# Binder design against a Planctomycetales protein

The target is the carboxypeptidase regulatory-like domain-containing protein from Planctomycetales bacterium.

Target sequence: MVIVGCGGSPPKPSTVPVTGTVTYKGQPVEGAAVNFYVDGSPAPSSATTDASGKFALSSFGDKEGAPIGSATVTVTKIQGGAGADPDNPGASASAGEPKNSLPDKYASTMTSPLQFEVKSGDANDFPIDLTD

Starting binder: DREFRREFRALVRNELPALVKNSKSEEEFEKNKRMLERMFKKMSEFYIRYAGMSEEKARRYEKEFNRRLERAYEKWLERQQ

Backbone model:
Amino acid sequence: MVIVGCGGSPPKPSTVPVTGTVTYKGQPVEGAAVNFYVDGSPAPSSATTDASGKFALSSFGDKEGAPIGSATVTVTKIQGGAGADPDNPGASASAGEPKNSLPDKYASTMTSPLQFEVKSGDANDFPIDLTD
Amino acid sequence: DREFRREFRALVRNELPALVKNSKSEEEFEKNKRMLERMFKKMSEFYIRYAGMSEEKARRYEKEFNRRLERAYEKWLERQQ
Repeated sequence: MVIVGCGGSPPKPSTVPVTGTVTYKGQPVEGAAVNFYVDGSPAPSSATTDASGKFALSSFGDKEGAPIGSATVTVTKIQGGAGADPDNPGASASAGEPKNSLPDKYASTMTSPLQFEVKSGDANDFPIDLTD
Repeated sequence: DREFRREFRALVRNELPALVKNSKSEEEFEKNKRMLERMFKKMSEFYIRYAGMSEEKARRYEKEFNRRLERAYEKWLERQQ
């Protein structure tokens, strides 16, 4: 049936489950933001690592996993920086610049060497070992 | 919504510093800037259509993004001195 209405939205892209583990200097990284920028996807697929350094991606608000395709991956662990945070409307007197605890090369799609392929019918469980 | 804000924050906090630090010429800066602008536009359009984000909210984020891009260019110019 044809759906008539403002927005006539396309369906969300199909996704497959994607998990992984982030380590740095041999240690799991808790609280790291992981972003998969999958070719052709309208938005990145993202997660935050748990205490064991494990993550499971979500896409498009609430779909588990990520679209199939080649992905450039960024990983950051940023602390501080009170700037445009709506939950902290007044800058505290000692709020500092945001600090990234992981090597800066992993922070940007321009510099990250992390490239993975998300495949249909694959486990899509990616160990990510960050190095200096 | 929360996902758009998270993704916008990543763009601003991660990609803009890389634009400043890793562009070796004005031409490269402009090329990298246009790539980031396309990322923002694609993401913003998706959330308007798919997640019900209002166009007014999208415009507020666009203004903030453009303001930060201007500051990034100024910082890049300072590094060329």

All structures and binding changes here are computed predictions, not measurements.

## 1. E3L+E15Q

In the binder's first helix, Glu3 touches target Gly61, and Glu15 hydrogen-bonds to target Ser108 and Thr109. The mutant underperforms in silico. Leu3 keeps its contact, but Gln15 loses the Thr109 side chain while holding its backbone, and the binder shifts. A carboxylate may suit these hydroxyls better than an amide does.

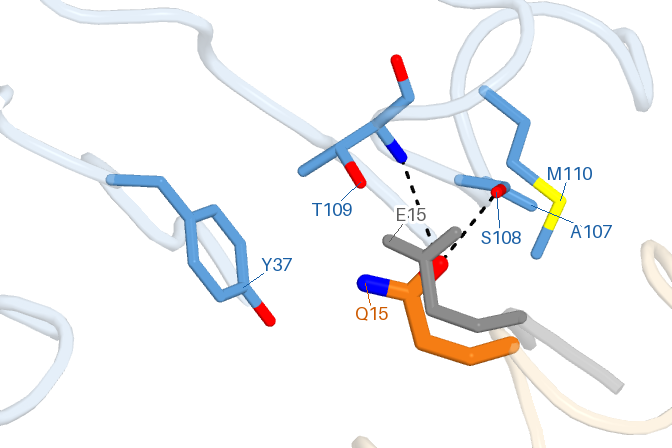
E15Q by target Ser108 and Thr109, with the old side chain gray, the new one orange and the target blue. Dashes in these pictures mark polar contacts in a single prediction; the text follows the consensus of the predictions, so the two can differ.

## 2. R6L+L19G

Binder Arg6 and Leu19, both in helix 1, only graze target Ser46 and Met110, respectively. This is a far poorer predicted binder. It cannot be placed reliably on the target, perhaps because glycine destabilizes the helix.

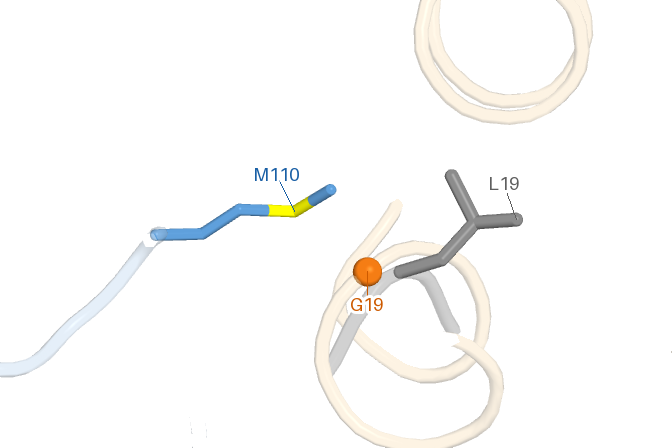
L19G beside target Met110.

## 3. R13Q+E15W+M35W

Binder Arg13 hydrogen-bonds to the target's Gly81 backbone, Glu15 holds target Ser108 and Thr109, and Met35 in helix 2 touches target Met110. The swaps are computed to be strongly unfavorable. No dependable binding mode emerges; the bulky tryptophans may crowd this loop.

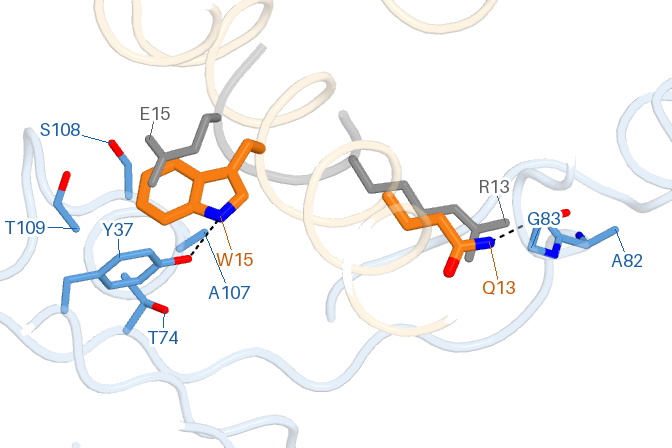
E15W and R13Q near target Ala82, Gly83, Ser108 and Thr109.

## 4. K42W+Y50L

In binder helix 2, Lys42 bonds to the target's Ser41 backbone and touches its Pro42, while Tyr50 rests on target Pro11 and Lys12. The mutant underperforms badly in silico. Its placement is too uncertain for contacts to explain why.

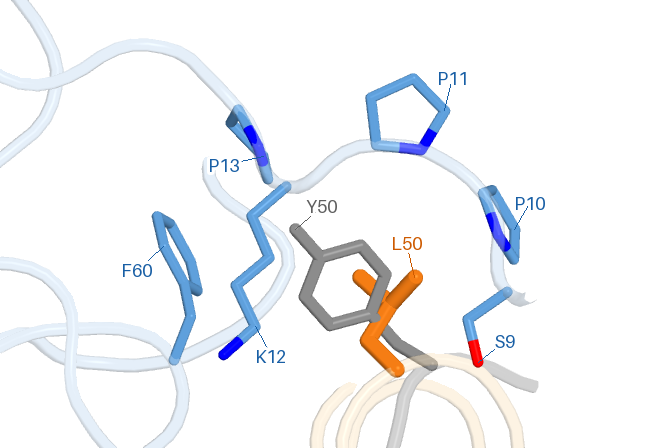
Y50L near target Pro10, Pro11 and Lys12.

## 5. R6M+F46Y

Binder Arg6 skims target Ser46, and Phe46 in helix 2 lies against target Pro42 and Phe60. The result is a poorer predicted binder. Met6 has no lasting contact, while Tyr46 keeps the old partners and adds target Pro13. The cost could be the lost charge or a hydroxyl in a nonpolar patch.

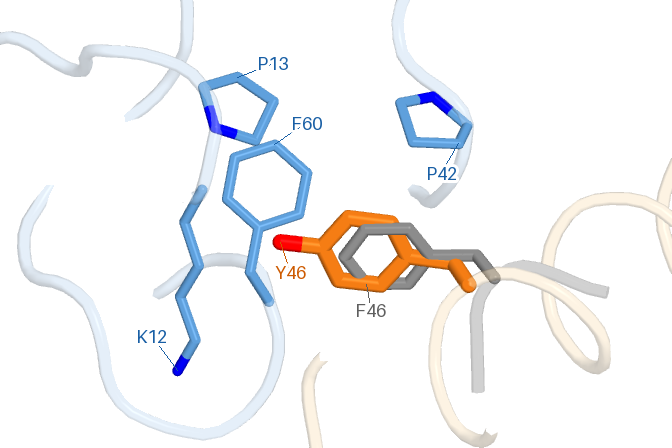
F46Y among target Pro13, Pro42 and Phe60.

## 6. P17R+R49E+A51M

Binder Pro17 in helix 1 and Ala51 in a loop have no stable target contacts; the backbone of binder Arg49 bonds to target Ser9. The mutant outperforms the start in silico and becomes the parent sequence.

Arg17 forms a salt bridge with target Asp104, Met51 meets target Phe60, and Glu49 keeps the backbone bond. Binder Arg9 also gains target Gly83 and Ala84. Charge pairing, nonpolar packing and removal of a helix-straining proline could each contribute.

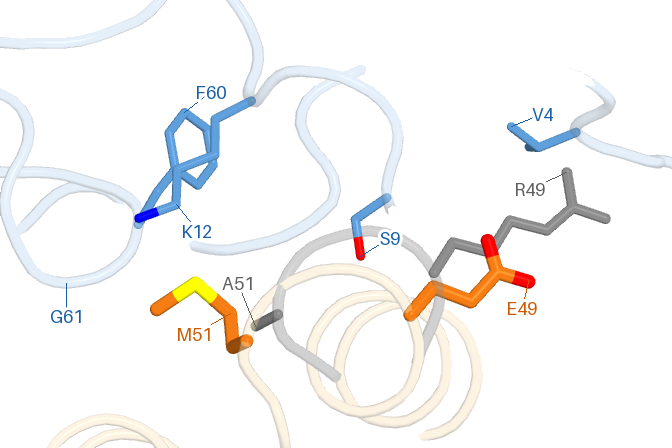
R49E and A51M near target Ser9 and Phe60.

## 7. A18W+Y50H

Binder Ala18 in helix 1 brushes target Ser108 and Met110, and Tyr50 now rests on target Pro10. The pair is computed to be highly unfavorable. Trp18 covers target Ser108, Met110 and Thr111, and His50 bonds to the Pro10 backbone. However, binder Glu15 loses its packing against target Thr109, and binder Arg9 its bond to target Ala84. The new contacts may displace more useful ones.

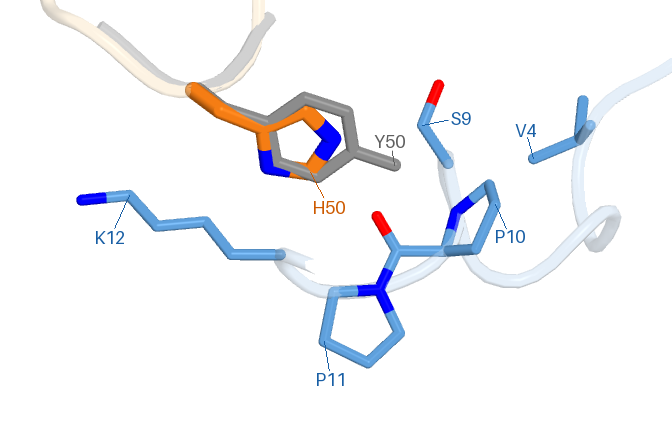
Y50H beside target Ser9, Pro10 and Pro11.

## 8. N32D+M35V

In binder helix 2, Asn32 touches target Met110, while Met35 currently lacks a steady partner. The mutant is a poorer predicted binder than the parent sequence. Unchanged contacts leave this unexplained, though a charge beside methionine or valine's low helix propensity might matter.

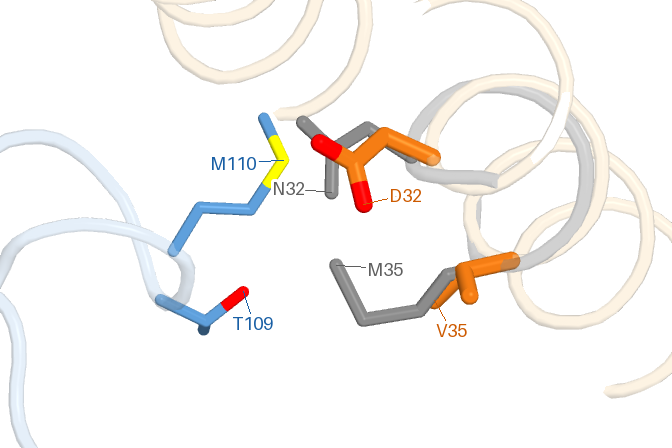
N32D and M35V near target Thr109 and Met110.

## 9. K21H+N32I

Binder Lys21 in helix 1 pairs with target Asp104, and Asn32 contacts target Met110. This combination underperforms in silico. Ile32 retains Met110, but binder Leu36 loses it, and His21 makes no salt bridge. Shorter and mostly neutral, histidine is probably a weak substitute for lysine here.

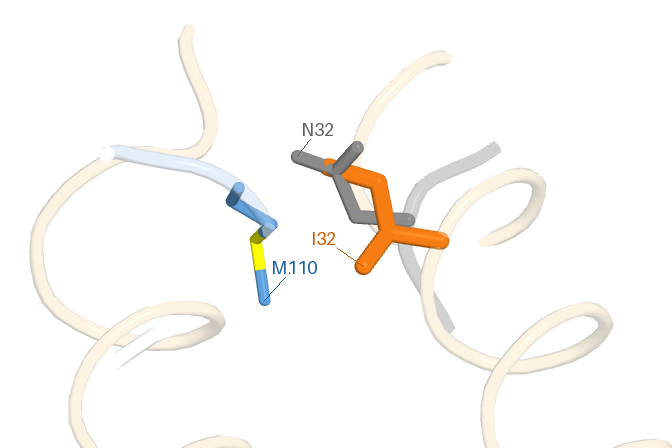
N32I against target Met110.

## 10. F8M+R13L

In the parent sequence's first helix, Phe8 touches target Ala84 and Arg13 lies along target Ile78. Predicted binding is much poorer. Neither new side chain holds the target, and binder Arg9 loses target Gly83, suggesting that this stretch of the interface loosens.

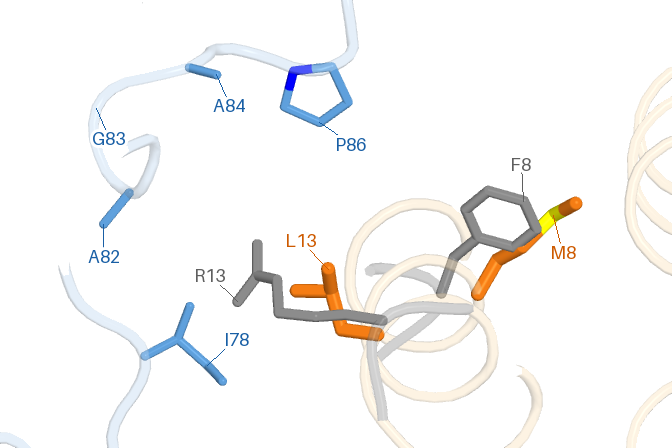
R13L and F8M near target Ile78, Gly83 and Ala84.

## 11. K42R+E49R

Binder Lys42 is now in only faint contact with target Pro42, and the Glu49 backbone bonds to target Ser9. The swaps are computed to be about neutral, so the parent sequence stays. Arg42 settles against Pro42, while Arg49 merely grazes target Ser9 and Pro10. Both swaps may be tolerated, or their effects may cancel.

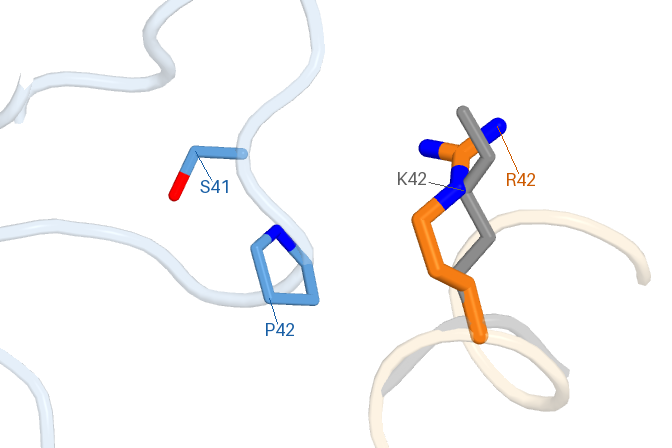
K42R beside target Ser41 and Pro42.

## 12. L11I+S23M

Neither binder Leu11 in helix 1 nor Ser23 in the following loop consistently reaches the target. The mutant is a better predicted binder and replaces the parent sequence. Ile11 still has no partner, but Met23 and binder Leu19 now press against target Met110. A fuller hydrophobic cluster is a plausible cause, although Ile11 could help indirectly.

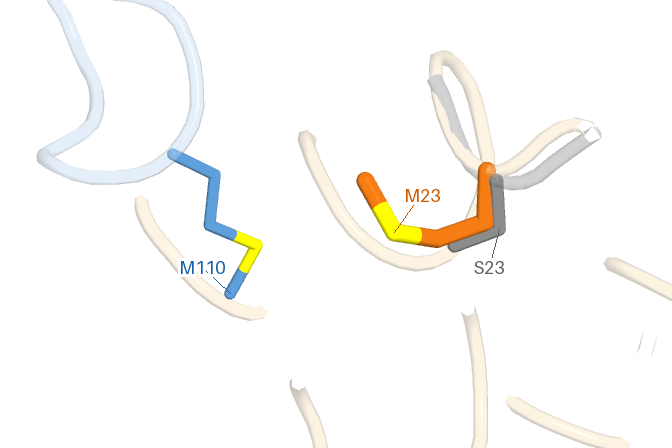
S23M next to target Met110.

## 13. N22L+K42M

Binder Asn22, ending helix 1, touches target Thr111; Lys42 contacts target Pro42 and again bonds to the target's Ser41 backbone. The mutant underperforms severely in silico. Both replacements keep the packing, but Met42 cannot donate the hydrogen bond. Lost polarity at either site may be responsible.

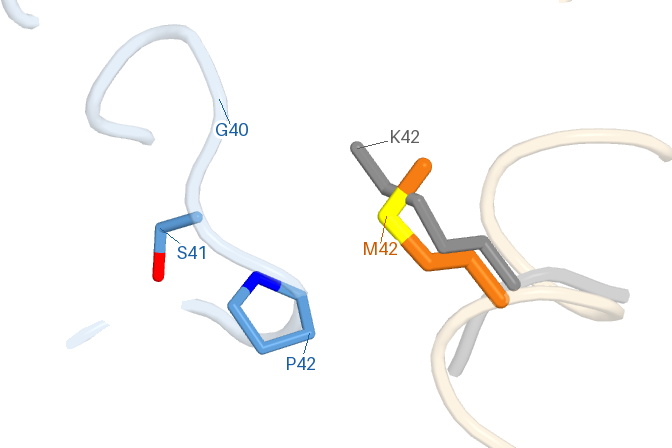
K42M by target Gly40, Ser41 and Pro42.

## 14. N22I+M39V+R68A

Binder Asn22 contacts target Thr111, Met39 in helix 2 leans on target Tyr37, and Arg68 in helix 3 skims target Ala84 and Ser92. This is a much poorer predicted binder. Ile22 keeps Thr111, but Val39 and Ala68 disengage, and contacts with target Ala84, Asp85 and Ala107 vanish elsewhere. Valine may be too short to reach Tyr37, though its effect is not isolated.

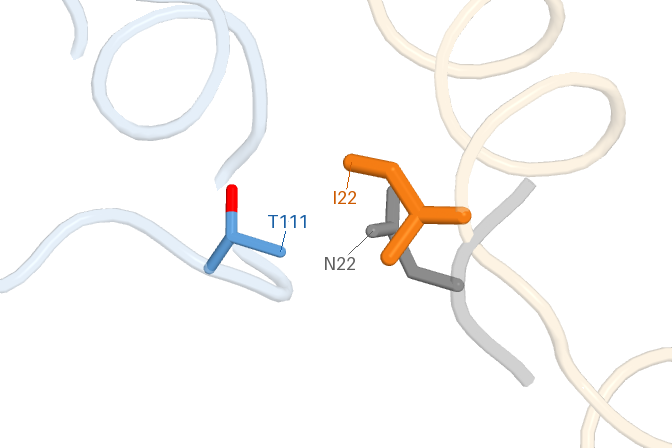
N22I beside target Thr111.

## 15. R9L+Y50F

Binder Arg9 in helix 1 touches target Gly83 and Ala84, bonding to the latter's backbone, and Tyr50 sits on target Pro10. The swaps are computed to be unfavorable. Phe50 preserves its contact, whereas Leu9 lets go and binder Phe8 also loses Ala84. Arginine's reach and hydrogen bonding may be missed, as may the tyrosine hydroxyl.

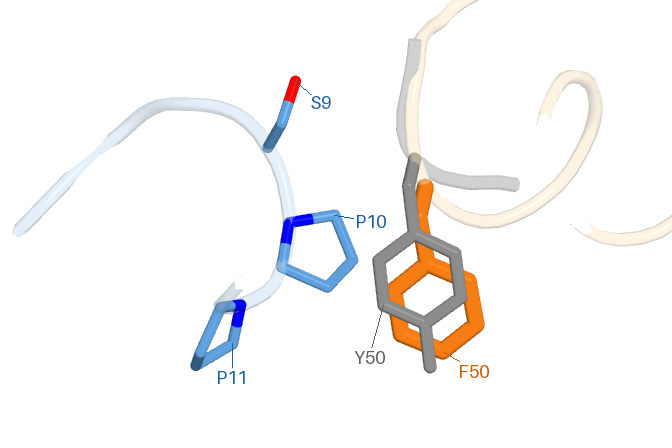
Y50F near target Ser9, Pro10 and Pro11.

## 16. E7N+N22Y

In binder helix 1, Glu7 rests against target Pro44 and Asn22 against target Thr111. The mutant outperforms the parent sequence in silico and takes its place.

Asn7 keeps Pro44, while Tyr22 retains Thr111 and adds packing and a hydrogen bond with target Asp104. Binder Tyr47 also gains target Ala43. Tyrosine offers a polar tip that leucine and isoleucine lack, with more reach than asparagine. That may explain the gain, though Asn7 could share the credit.

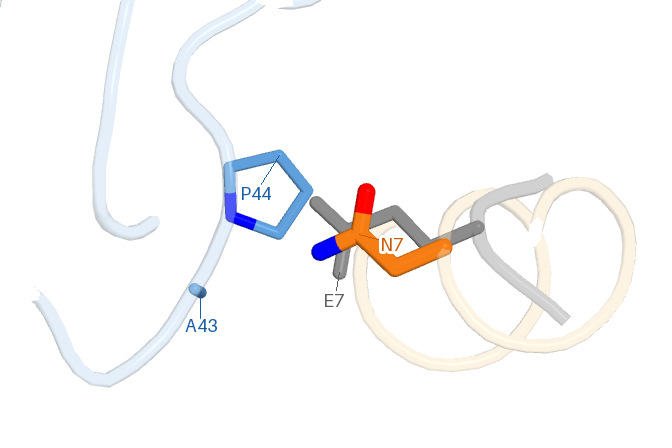
E7N beside target Ala43 and Pro44.

## 17. N14G+E15G+R17E

Binder Asn14 lightly contacts the target around Ile78 and Ala107, Glu15 bonds to target Ser108 and Thr109, and Arg17 pairs with target Asp104. The mutant is a poorer predicted binder. The glycines only brush the surface, Glu17 brings a like charge near Asp104, and binder Tyr22 loses its bond there. Repulsion, lost hydrogen bonds and a more flexible helix are all plausible costs.

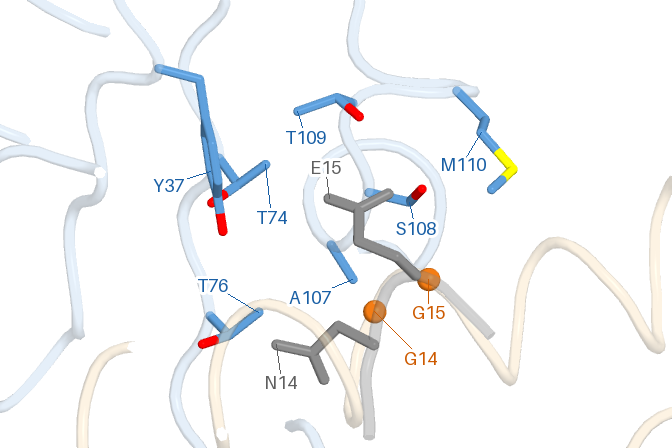
E15G and N14G near target Ala107, Ser108, Thr109 and Met110.

## The resulting design

The best design carries E7N+L11I+P17R+N22Y+S23M+R49E+A51M, from mutants 6, 12 and 16. It is a far better predicted binder than the start, with a confidently modelled interface.

Final sequence: DREFRRNFRAIVRNELRALVKYMKSEEEFEKNKRMLERMFKKMSEFYIEYMGMSEEKARRYEKEFNRRLERAYEKWLERQQ

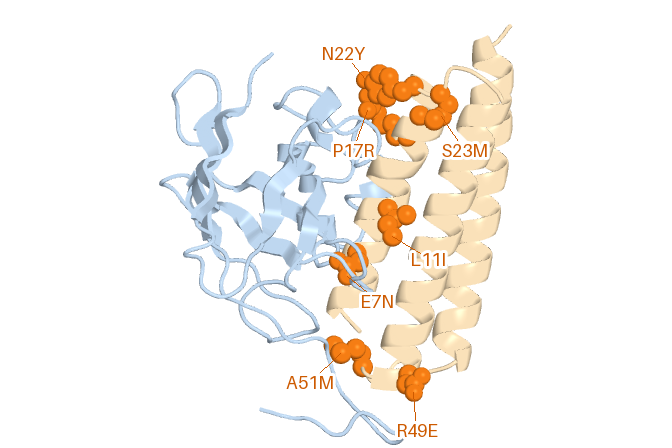
The final complex, target pale blue and binder pale orange, with side chains that differ from the start as orange spheres.

Because swaps always come in groups, preferences at single positions are inferences. Around target Asp104, the predictions favor positive charges and a far-reaching hydrogen-bond donor: binder Arg17, Lys21 and Tyr22. Nearby, they favor binder Glu15 for the hydroxyls of target Ser108 and Thr109. Target Met110 appears to suit a nonpolar cradle of binder Leu19, Met23, Met35 and Leu36, with neutral Asn32 alongside.

Along binder helix 2, the predictions favor Met39 against target Tyr37 and a long, positive residue at position 42 beside the target's Gly40–Pro42 loop. Binder Phe46, Tyr50 and Met51 supply aromatic and hydrophobic surfaces for the target's prolines and Phe60.

The predictions disfavor designs that put negative charge near target Asp104, glycine within binder helix 1, or tryptophan against the target's Ser108–Thr111 stretch. They also disfavor those that trade the binder's polar residues at positions 9, 13, 22 or 42 for purely nonpolar ones.